Edits to an antibody Fv against an ESX-1 secretion-associated protein

The target is an ESX-1 secretion-associated protein from Actinomycetes.

Target sequence: MSLTLTDQDKSTLRTAAYGAVSLLAAATDSPHRVATQGSIALASATGPIGHVLAAKSGDINLYGKTVAELADQVLPALTASVALLGPDADDFRTTIQVAIEAATQGQDSPVLAEMSRKITAALS

Starting Fv, with heavy (HC) and light (LC) chains each numbered sequentially: VH: QVQLQESGGDLVKPGGSLRLSCAASGFTLSSYTMNWVRQAPGKGLEWLSSIFAEDGITNYADSVKGRFTISRDNAKNSLYLQMNSLRAEDTAVYYCARLPIGNSITGDEVYWGQGTLVTVSS VL: QSALTQPPSASGSPGQSVTISCTGTSSDVVNFNYVSWYQQHPGKAPKLMIYEVSKRPSGVPDRFSGSKSGNTASLTVSGLQAEDEADYFCSSNILFVVVVFGGGTKLTVL

Co-folded model of the target and the binder:
């Protein structure tokens, strides 16, 4: 990635990625495991996207009283991140998909599967 | 005036069950994410469980998952914690609380109950 | 293992300032904009002193202040008074869902 990302761009990417893991955690009755495994997967990503997601930051701003309100914030942020990255978006999509798989570890919950589908759709 | 009042703490034997209640007044309980937090004697605070506003999705700490169940009754404006398979290490003061999670509520919207003591001893 | 680390104790003389730290990691505490601080006197419920790193609820004196740098949040109590002797807990979230508390700091006013 040769593109220079602004601090706002990095905040958008972090909010979208960690927000996606937050949505998965909210869609399960085992949120600590989902949150931890998803976060580790994001922070372990390699290359320029992994570096942005692994950075310690105070610029992730998640809000909402319900899962639906959190989704209304996060799903557009994922789409905005794809648009922001342009040709480099495939690394971001792959990073998010790896985090989804790590967080869910093959669980068969319909609520979790629906949330995963919404996240994947927002990335297209 | 917002108030949270816990009840139902008692002395129980290991392996026993107990149901805690938290009566809310001054606000609609289902409009806020509600939490149970405990504090063992002389120890720190441990978050146990939450139930999300409106949709009622529930979450649990690993230490209590499978043994404790959070629920609410909107008609009674009350929050509950059903505790099964109790252990000595569950001995604590149990609080219900409206807590800051993200920037969803301001600090003037944070409330704790007074707590109810649960003692698990043979 | 707590996701938030605090010193077990702190002390100061009346009129002085004391700072209590709360340190987390990005893998466990990613929303460090949501650090809260609670004061707890013996036998009482916790009282919120600071939310969103540095904001005070109504009725909390301005001698209580909060800040952060990186993955460390700080509570500063200036103009120490005898009633400030209490346990202080930081709190945050793991990914908006899981609430975590630090282990607590016993503040002694000498």
């Amino acid at each position: 990635m040769s593109l220079t990302l602004t601090d706002q761009d990095k905040s958008t990417l972090r909010t979208a990625a960690y927000g996606a893991v937050s949505l998965l955690a909210a869609a399960t009755d085992s949120p600590h495991r989902v949150a931890t495994q998803g976060s580790i997967a994001l922070a372990s990503a390699t290359g320029p996207i992994g570096h942005v997601l692994a950075a310690k930051s105070g610029d992730i701003n998640l809000y909402g009283k319900t899962v639906a309100e959190l989704a209304d914030q996060v799903l557009p942020a994922l789409t905005a991140s794809v648009a922001l990255l342009g040709p480099d978006a495939d690394d971001f999509r792959t990073t998010i998909q790896v985090a989804i798989e790590a967080a869910t570890q093959g669980q068969d919950s319909p609520v979790l599967a629906e949330m995963s589908r919404k996240i994947t759709a927002a990335l297209s | 005036q917002v108030q949270l009042q816990e009840s139902g703490g008692d002395l129980v034997k290991p392996g026993g069950s107990l149901r805690l209640s938290c009566a809310a007044s001054g606000f609609t309980l289902s409009s806020y994410t509600m939490n149970w937090v405990r504090q063992a004697p002389g120890k720190g605070l441990e978050w146990l469980s939450s139930i999300f506003a409106e949709d009622g999705i529930t979450n649990y700490a690993d230490s209590v998952k499978g043994r404790f169940t959070i629920s609410r009754d909107n008609a009674k404006n009350s929050l509950y914690l059903q505790m099964n398979s109790l252990r000595a290490e569950d001995t604590a003061v149990y609080y219900c609380a409206r807590l800051p999670i993200g920037n969803s509520i301001t600090g003037d919207e944070v409330y704790w109950g007074q707590g109810t003591l649960v003692t698990v001893s043979s | 293992q707590s996701a938030l680390t605090q010193p077990p104790s702190a002390s100061g003389s009346p009129g002085q300032s004391v700072t209590i730290s709360c340190t987390g990691t990005s893998s466990d505490v990613v929303n460090f904009n949501y650090v809260s601080w609670y004061q707890q006197h013996p036998g009482k419920a916790p009282k919120l002193m600071i939310y969103e790193v540095s904001k005070r609820p109504s009725g909390v004196p301005d001698r209580f202040s909060g800040s952060k740098s990186g993955n460390t949040a700080s509570l500063t109590v200036s103009g120490l008074q005898a009633e400030d002797e209490a346990d202080y807990f930081c709190s945050s979230n793991i990914l908006f869902v899981v609430v975590v508390f630090g282990g607590g700091t016993k503040l002694t006013v000498l």

All structures and outcomes here are computed predictions, and none has been confirmed by experiment.

Trial 1 makes HC N103V+S104Y in CDR-H3, where N103 rests against target Y63 and S104 hydrogen bonds to the backbone of target G64. Predicted binding is weaker, and the edits are dropped. The complex cannot be modelled reliably, so the new contacts are unknown. Replacing the small serine with a bulky ring may disrupt its backbone bond, but either edit could be responsible.

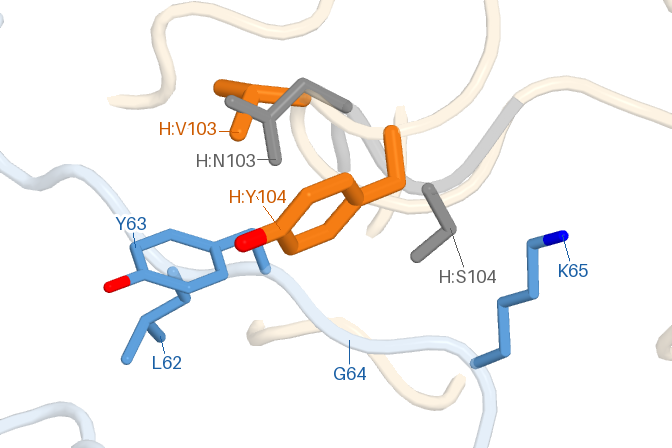
HC N103V+S104Y beside target L62, Y63, G64 and K65, with old side chains gray, new ones orange and target residues blue. Here and below, any dashes link polar atoms that lie close in one sampled model; only those that persist from model to model count as bonds in the text.

Trial 2 moves to CDR-H2 with HC A53Q+I57V. A53 touches target K65, and I57 lies against target V67. The pair weakens predicted binding and is discarded. Again no dependable pose emerges; glutamine might crowd the alanine's site, or the shorter valine might cover V67 less well.

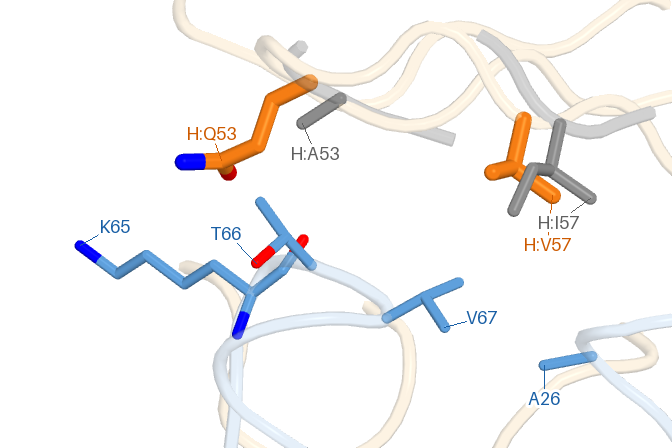
HC A53Q+I57V with target A26, K65, T66 and V67.

Trial 3 is LC N31V, at a CDR-L1 asparagine that only grazes target I60 and L62. Predicted binding is essentially unchanged, and the baseline stays. The valine finds no lasting contact, suggesting that a short side chain contributes little here. Elsewhere, HC N103 gains a hydrogen bond to the target L62 backbone while HC D55 loses its bond to the target V67 backbone.

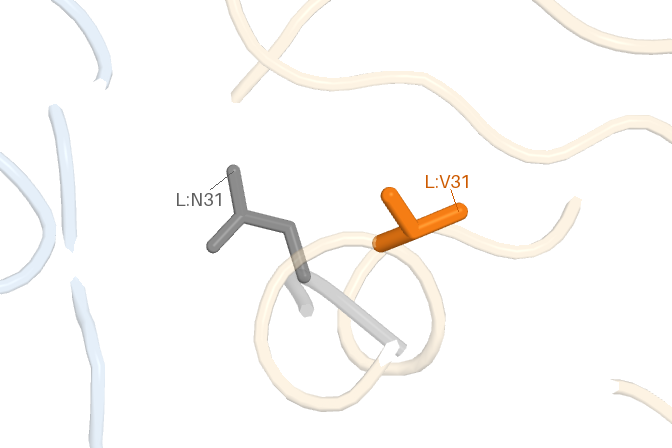
LC N31V, with the old binder overlaid on the new pose and no target residue near enough to draw.

Trial 4 combines HC D55L+LC L95Y. In CDR-H2, D55 hydrogen bonds to the target V67 backbone. In CDR-L3, L95 nestles among the helical target residues Y18, V21, S22 and A35, and its backbone bonds to S22. Predicted binding is much weaker, so neither edit is kept. With no trustworthy pose, the cause is uncertain: leucine cannot make the aspartate's bond, and tyrosine may be too large for the site around LC 95.

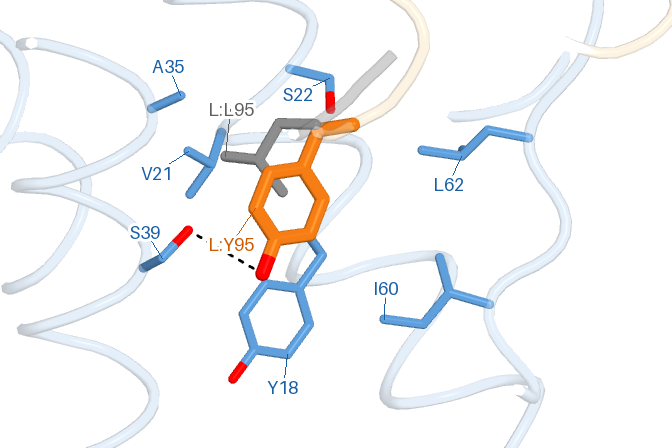
LC L95Y among target Y18, V21, S22, A35, S39, I60 and L62.

Trial 5 returns to the asparagine skirting target I60 and L62, with LC N31Q. Predicted binding is stronger, and this design becomes the baseline. Q31 packs against target Y18 and I60, while LC V30 gives up Y18. HC N59 also gains a hydrogen bond to the target T28 backbone, and framework residue HC K65 forms a salt bridge with target D29. Glutamine's extra length probably reaches a surface that asparagine and valine fall short of.

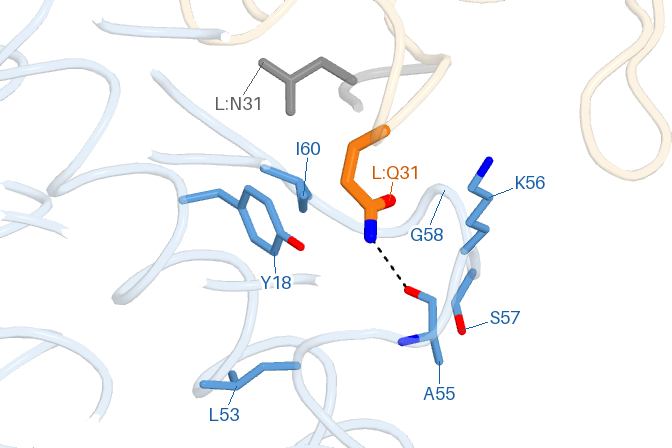
LC N31Q with target Y18, I60 and L53 and the stretch from A55 to G58, the old binder overlaid on the new pose.

Trial 6 makes LC V30Y+F96P. V30 in CDR-L1 now touches target S39, and F96 in CDR-L3 lies against target L62, G64 and L70. There is no clear change in predicted binding, and the edits are not retained. Y30 merely brushes target K56. P96 keeps L62 and L70 and adds target S22, although LC L95 loses its bond to S22. Proline may supply enough nonpolar surface to stand in for the ring, or the edits may offset each other.

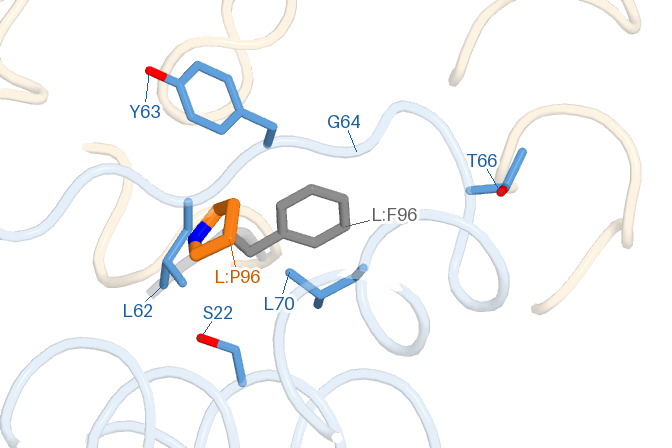
LC F96P with target S22, L62, Y63, G64, T66 and L70.

Trial 7 is HC N103G+LC N93K. HC N103 touches target Y63 and shares a backbone hydrogen bond with target L62, whereas LC N93 in CDR-L3 has no stable target contact. The result is much stronger predicted binding, and both edits enter the baseline. G103 makes no persistent contact, and K93 only skims L62. However, LC Q31 now packs against L62 and bonds to its backbone, and LC V29 reaches target Y18, while the HC bonds to target T28, D29 and G64 disappear. Glycine may let the loops settle differently, but these contacts do not explain the size of the gain, and neither edit is tested alone.

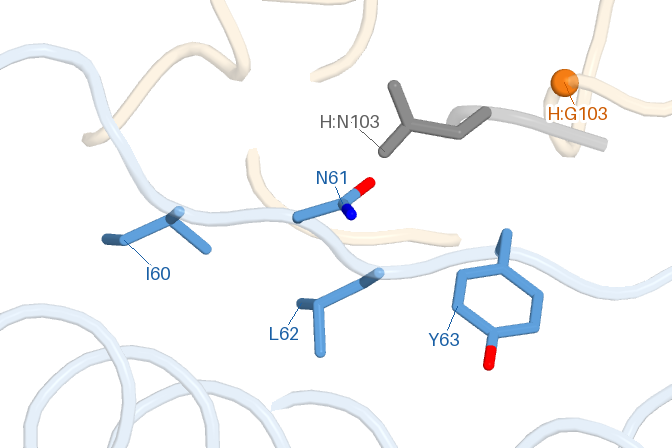
HC N103G beside target I60, N61, L62 and Y63.

Trial 8 introduces HC G102M+LC F96W. G102 in CDR-H3 forms a backbone hydrogen bond with target G64, and F96 covers target L62, Y63, G64 and L70. Predicted binding weakens, leaving the baseline in place. M102 touches Y63 but loses the G64 bond. W96 keeps L62 and L70 and shifts toward target A26, T66 and V67, while LC N33 and Y34 lose contacts with target I60 and N61, respectively. The added bulk may displace this target loop.

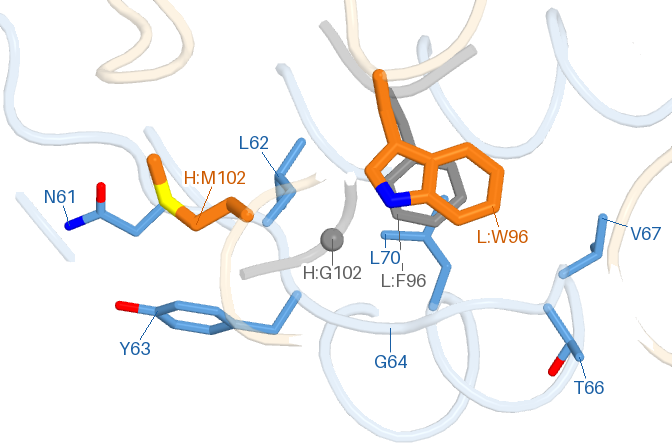
HC G102M+LC F96W with target N61 to G64, T66, V67 and L70.

Trial 9 makes HC D55W+S104K. In this baseline D55 lightly contacts target T66, V67 and A68, and S104 rests on target K65. Predicted binding is far weaker, and the pair is rejected. The pose shifts, placing W55 against target M115 and K104 against target Y63, and HC I57 leaves V67. The large indole may not fit the original site, or the new lysine may be repelled by target K65.

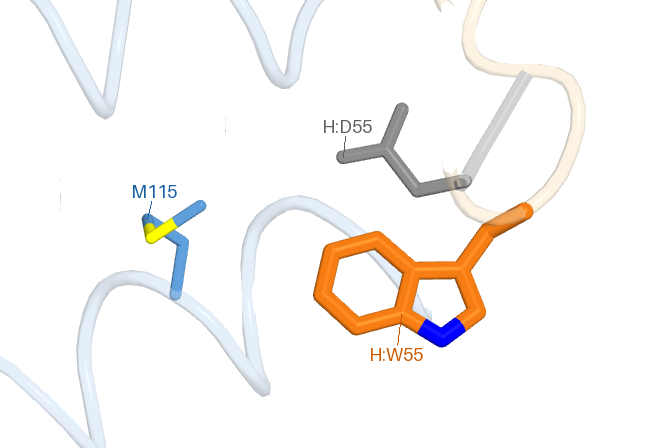
HC D55W with target M115, the old binder overlaid on the new pose.

Trial 10 is LC F32W+V98A. F32 in CDR-L1 is in marginal contact with target G58, and V98 in CDR-L3 sits against target P31 and H32. This design has weaker predicted binding and is set aside. W32 is as peripheral as the phenylalanine, A98 retains only H32, and LC N33 loses its bond to the target I60 backbone. Trimming the valine plausibly costs nonpolar contact with P31, although the tryptophan may also contribute.

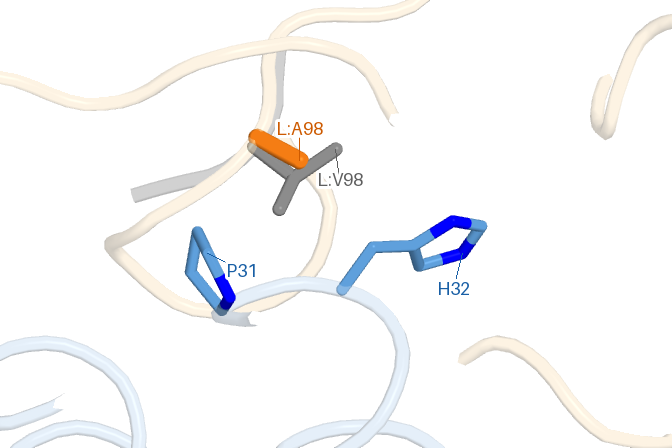
LC V98A beside target P31 and H32.

Trial 11 makes HC G102L alone, at the glycine whose backbone bonds to target G64. Predicted binding is much weaker, so glycine stays. L102 meets target N61 and Y63, but the G64 bond is gone, as are the packing of LC Q31 on target L62 and of LC Y34 on N61. This single edit suggests that the position needs glycine's small size or backbone freedom to sit close to the target loop.

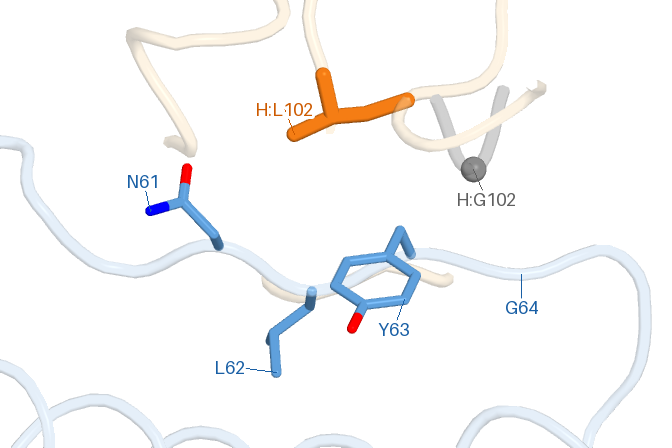
HC G102L with target N61, L62, Y63 and G64.

Trial 12 pairs HC F52W+LC F96Y. F52 in CDR-H2 touches target V67, and F96 lies across target L62, Y63, G64 and L70. Predicted binding strengthens, and both edits are carried forward. W52 spreads over target K65, T66 and V67, while Y96 keeps the phenylalanine's packing and adds a hydrogen bond to the G64 backbone. HC N59 and Y60 gain bonds to the target backbone between A26 and D29, though LC Q31 releases L62. Both the broader ring and the added hydroxyl could help, and their shares are unresolved.

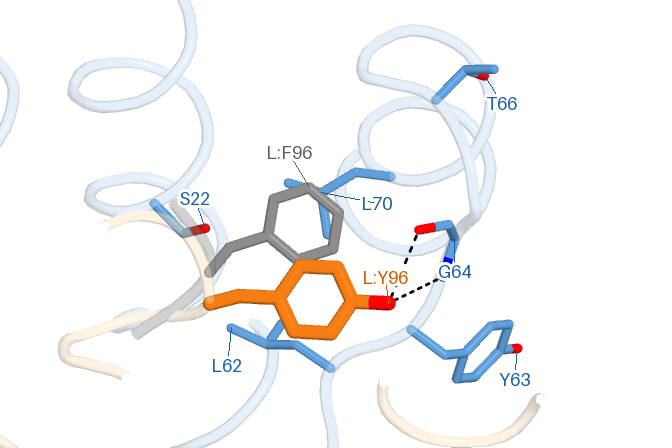
LC F96Y with target S22, L62, Y63, G64, T66 and L70.

Trial 13 makes HC P100E+G102L in CDR-H3. P100 has no consistent target contact, and G102 now only borders target L62, Y63 and G64. The outcome is weaker predicted binding, and the baseline is retained. E100 finds no partner, L102 scarcely reaches L62 and Y63, and CDR-L1 loses contacts with target Y18, I60 and N61. This agrees with a preference for glycine at HC 102, though removing the proline may also alter the loop.

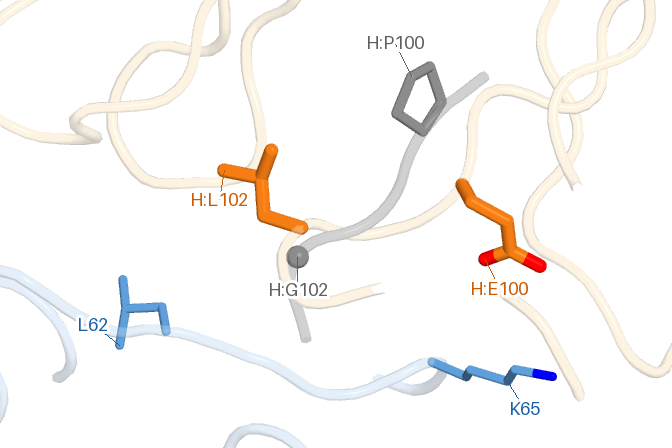
HC P100E+G102L with target L62 and K65.

Trial 14 is HC G102E+LC Y96F. G102 lies at the edge of target L62, Y63 and G64, while Y96 packs against these and L70 and bonds to the G64 backbone. Predicted binding is weaker, and neither edit is adopted. E102 makes only glancing contact, F96 preserves the packing without the hydrogen bond, and LC Q31 loses its bond to the target I60 backbone. The missing hydroxyl and the loss of glycine are both plausible causes.

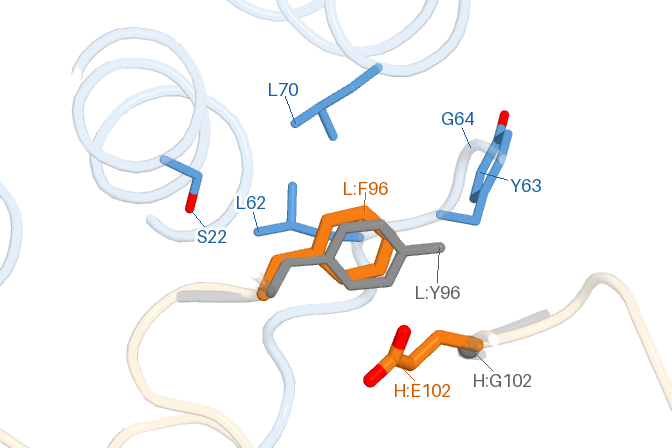
HC G102E+LC Y96F with target S22, L62, Y63, G64 and L70.

The best design is that of trial 12, carrying HC F52W+N103G and LC N31Q+N93K+F96Y. Its interface is modelled with confidence, and its predicted binding is much stronger than that of the starting Fv.

Final sequence: VH: QVQLQESGGDLVKPGGSLRLSCAASGFTLSSYTMNWVRQAPGKGLEWLSSIWAEDGITNYADSVKGRFTISRDNAKNSLYLQMNSLRAEDTAVYYCARLPIGGSITGDEVYWGQGTLVTVSS VL: QSALTQPPSASGSPGQSVTISCTGTSSDVVQFNYVSWYQQHPGKAPKLMIYEVSKRPSGVPDRFSGSKSGNTASLTVSGLQAEDEADYFCSSKILYVVVVFGGGTKLTVL

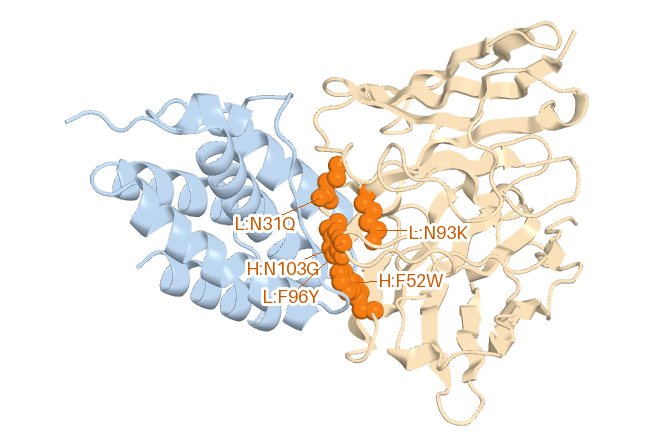
The whole final complex, with the target pale blue, the binder pale orange and the side chains that differ from the start as orange spheres.

The predictions favor a binder that combines nonpolar packing on the target's helices with hydrogen bonds to the exposed backbone of its loops. CDR-L3 supplies much of the packing: LC L95 against target Y18, V21, S22 and A35, and LC V97 and V98 around target P31. Along target I60 to V67, the favored design has glutamine at LC 31 bonding to I60, tyrosine at LC 96 covering L62 and L70 and bonding to G64, tryptophan at HC 52 over K65 to V67, and aspartate at HC 55 bonding to V67. HC N59, Y60, D62 and K65 add polar contacts between target A26 and S30. Glycine is preferred at HC 102, while HC G103 with LC K93, like HC W52 with LC Y96, is supported only as a pair.

The clearest thing to avoid is a larger side chain at HC 102. On the less direct evidence of paired edits, the predictions also disfavor large hydrophobic residues at HC 55, long or bulky ones at HC 104, tyrosine at LC 95 and alanine at LC 98.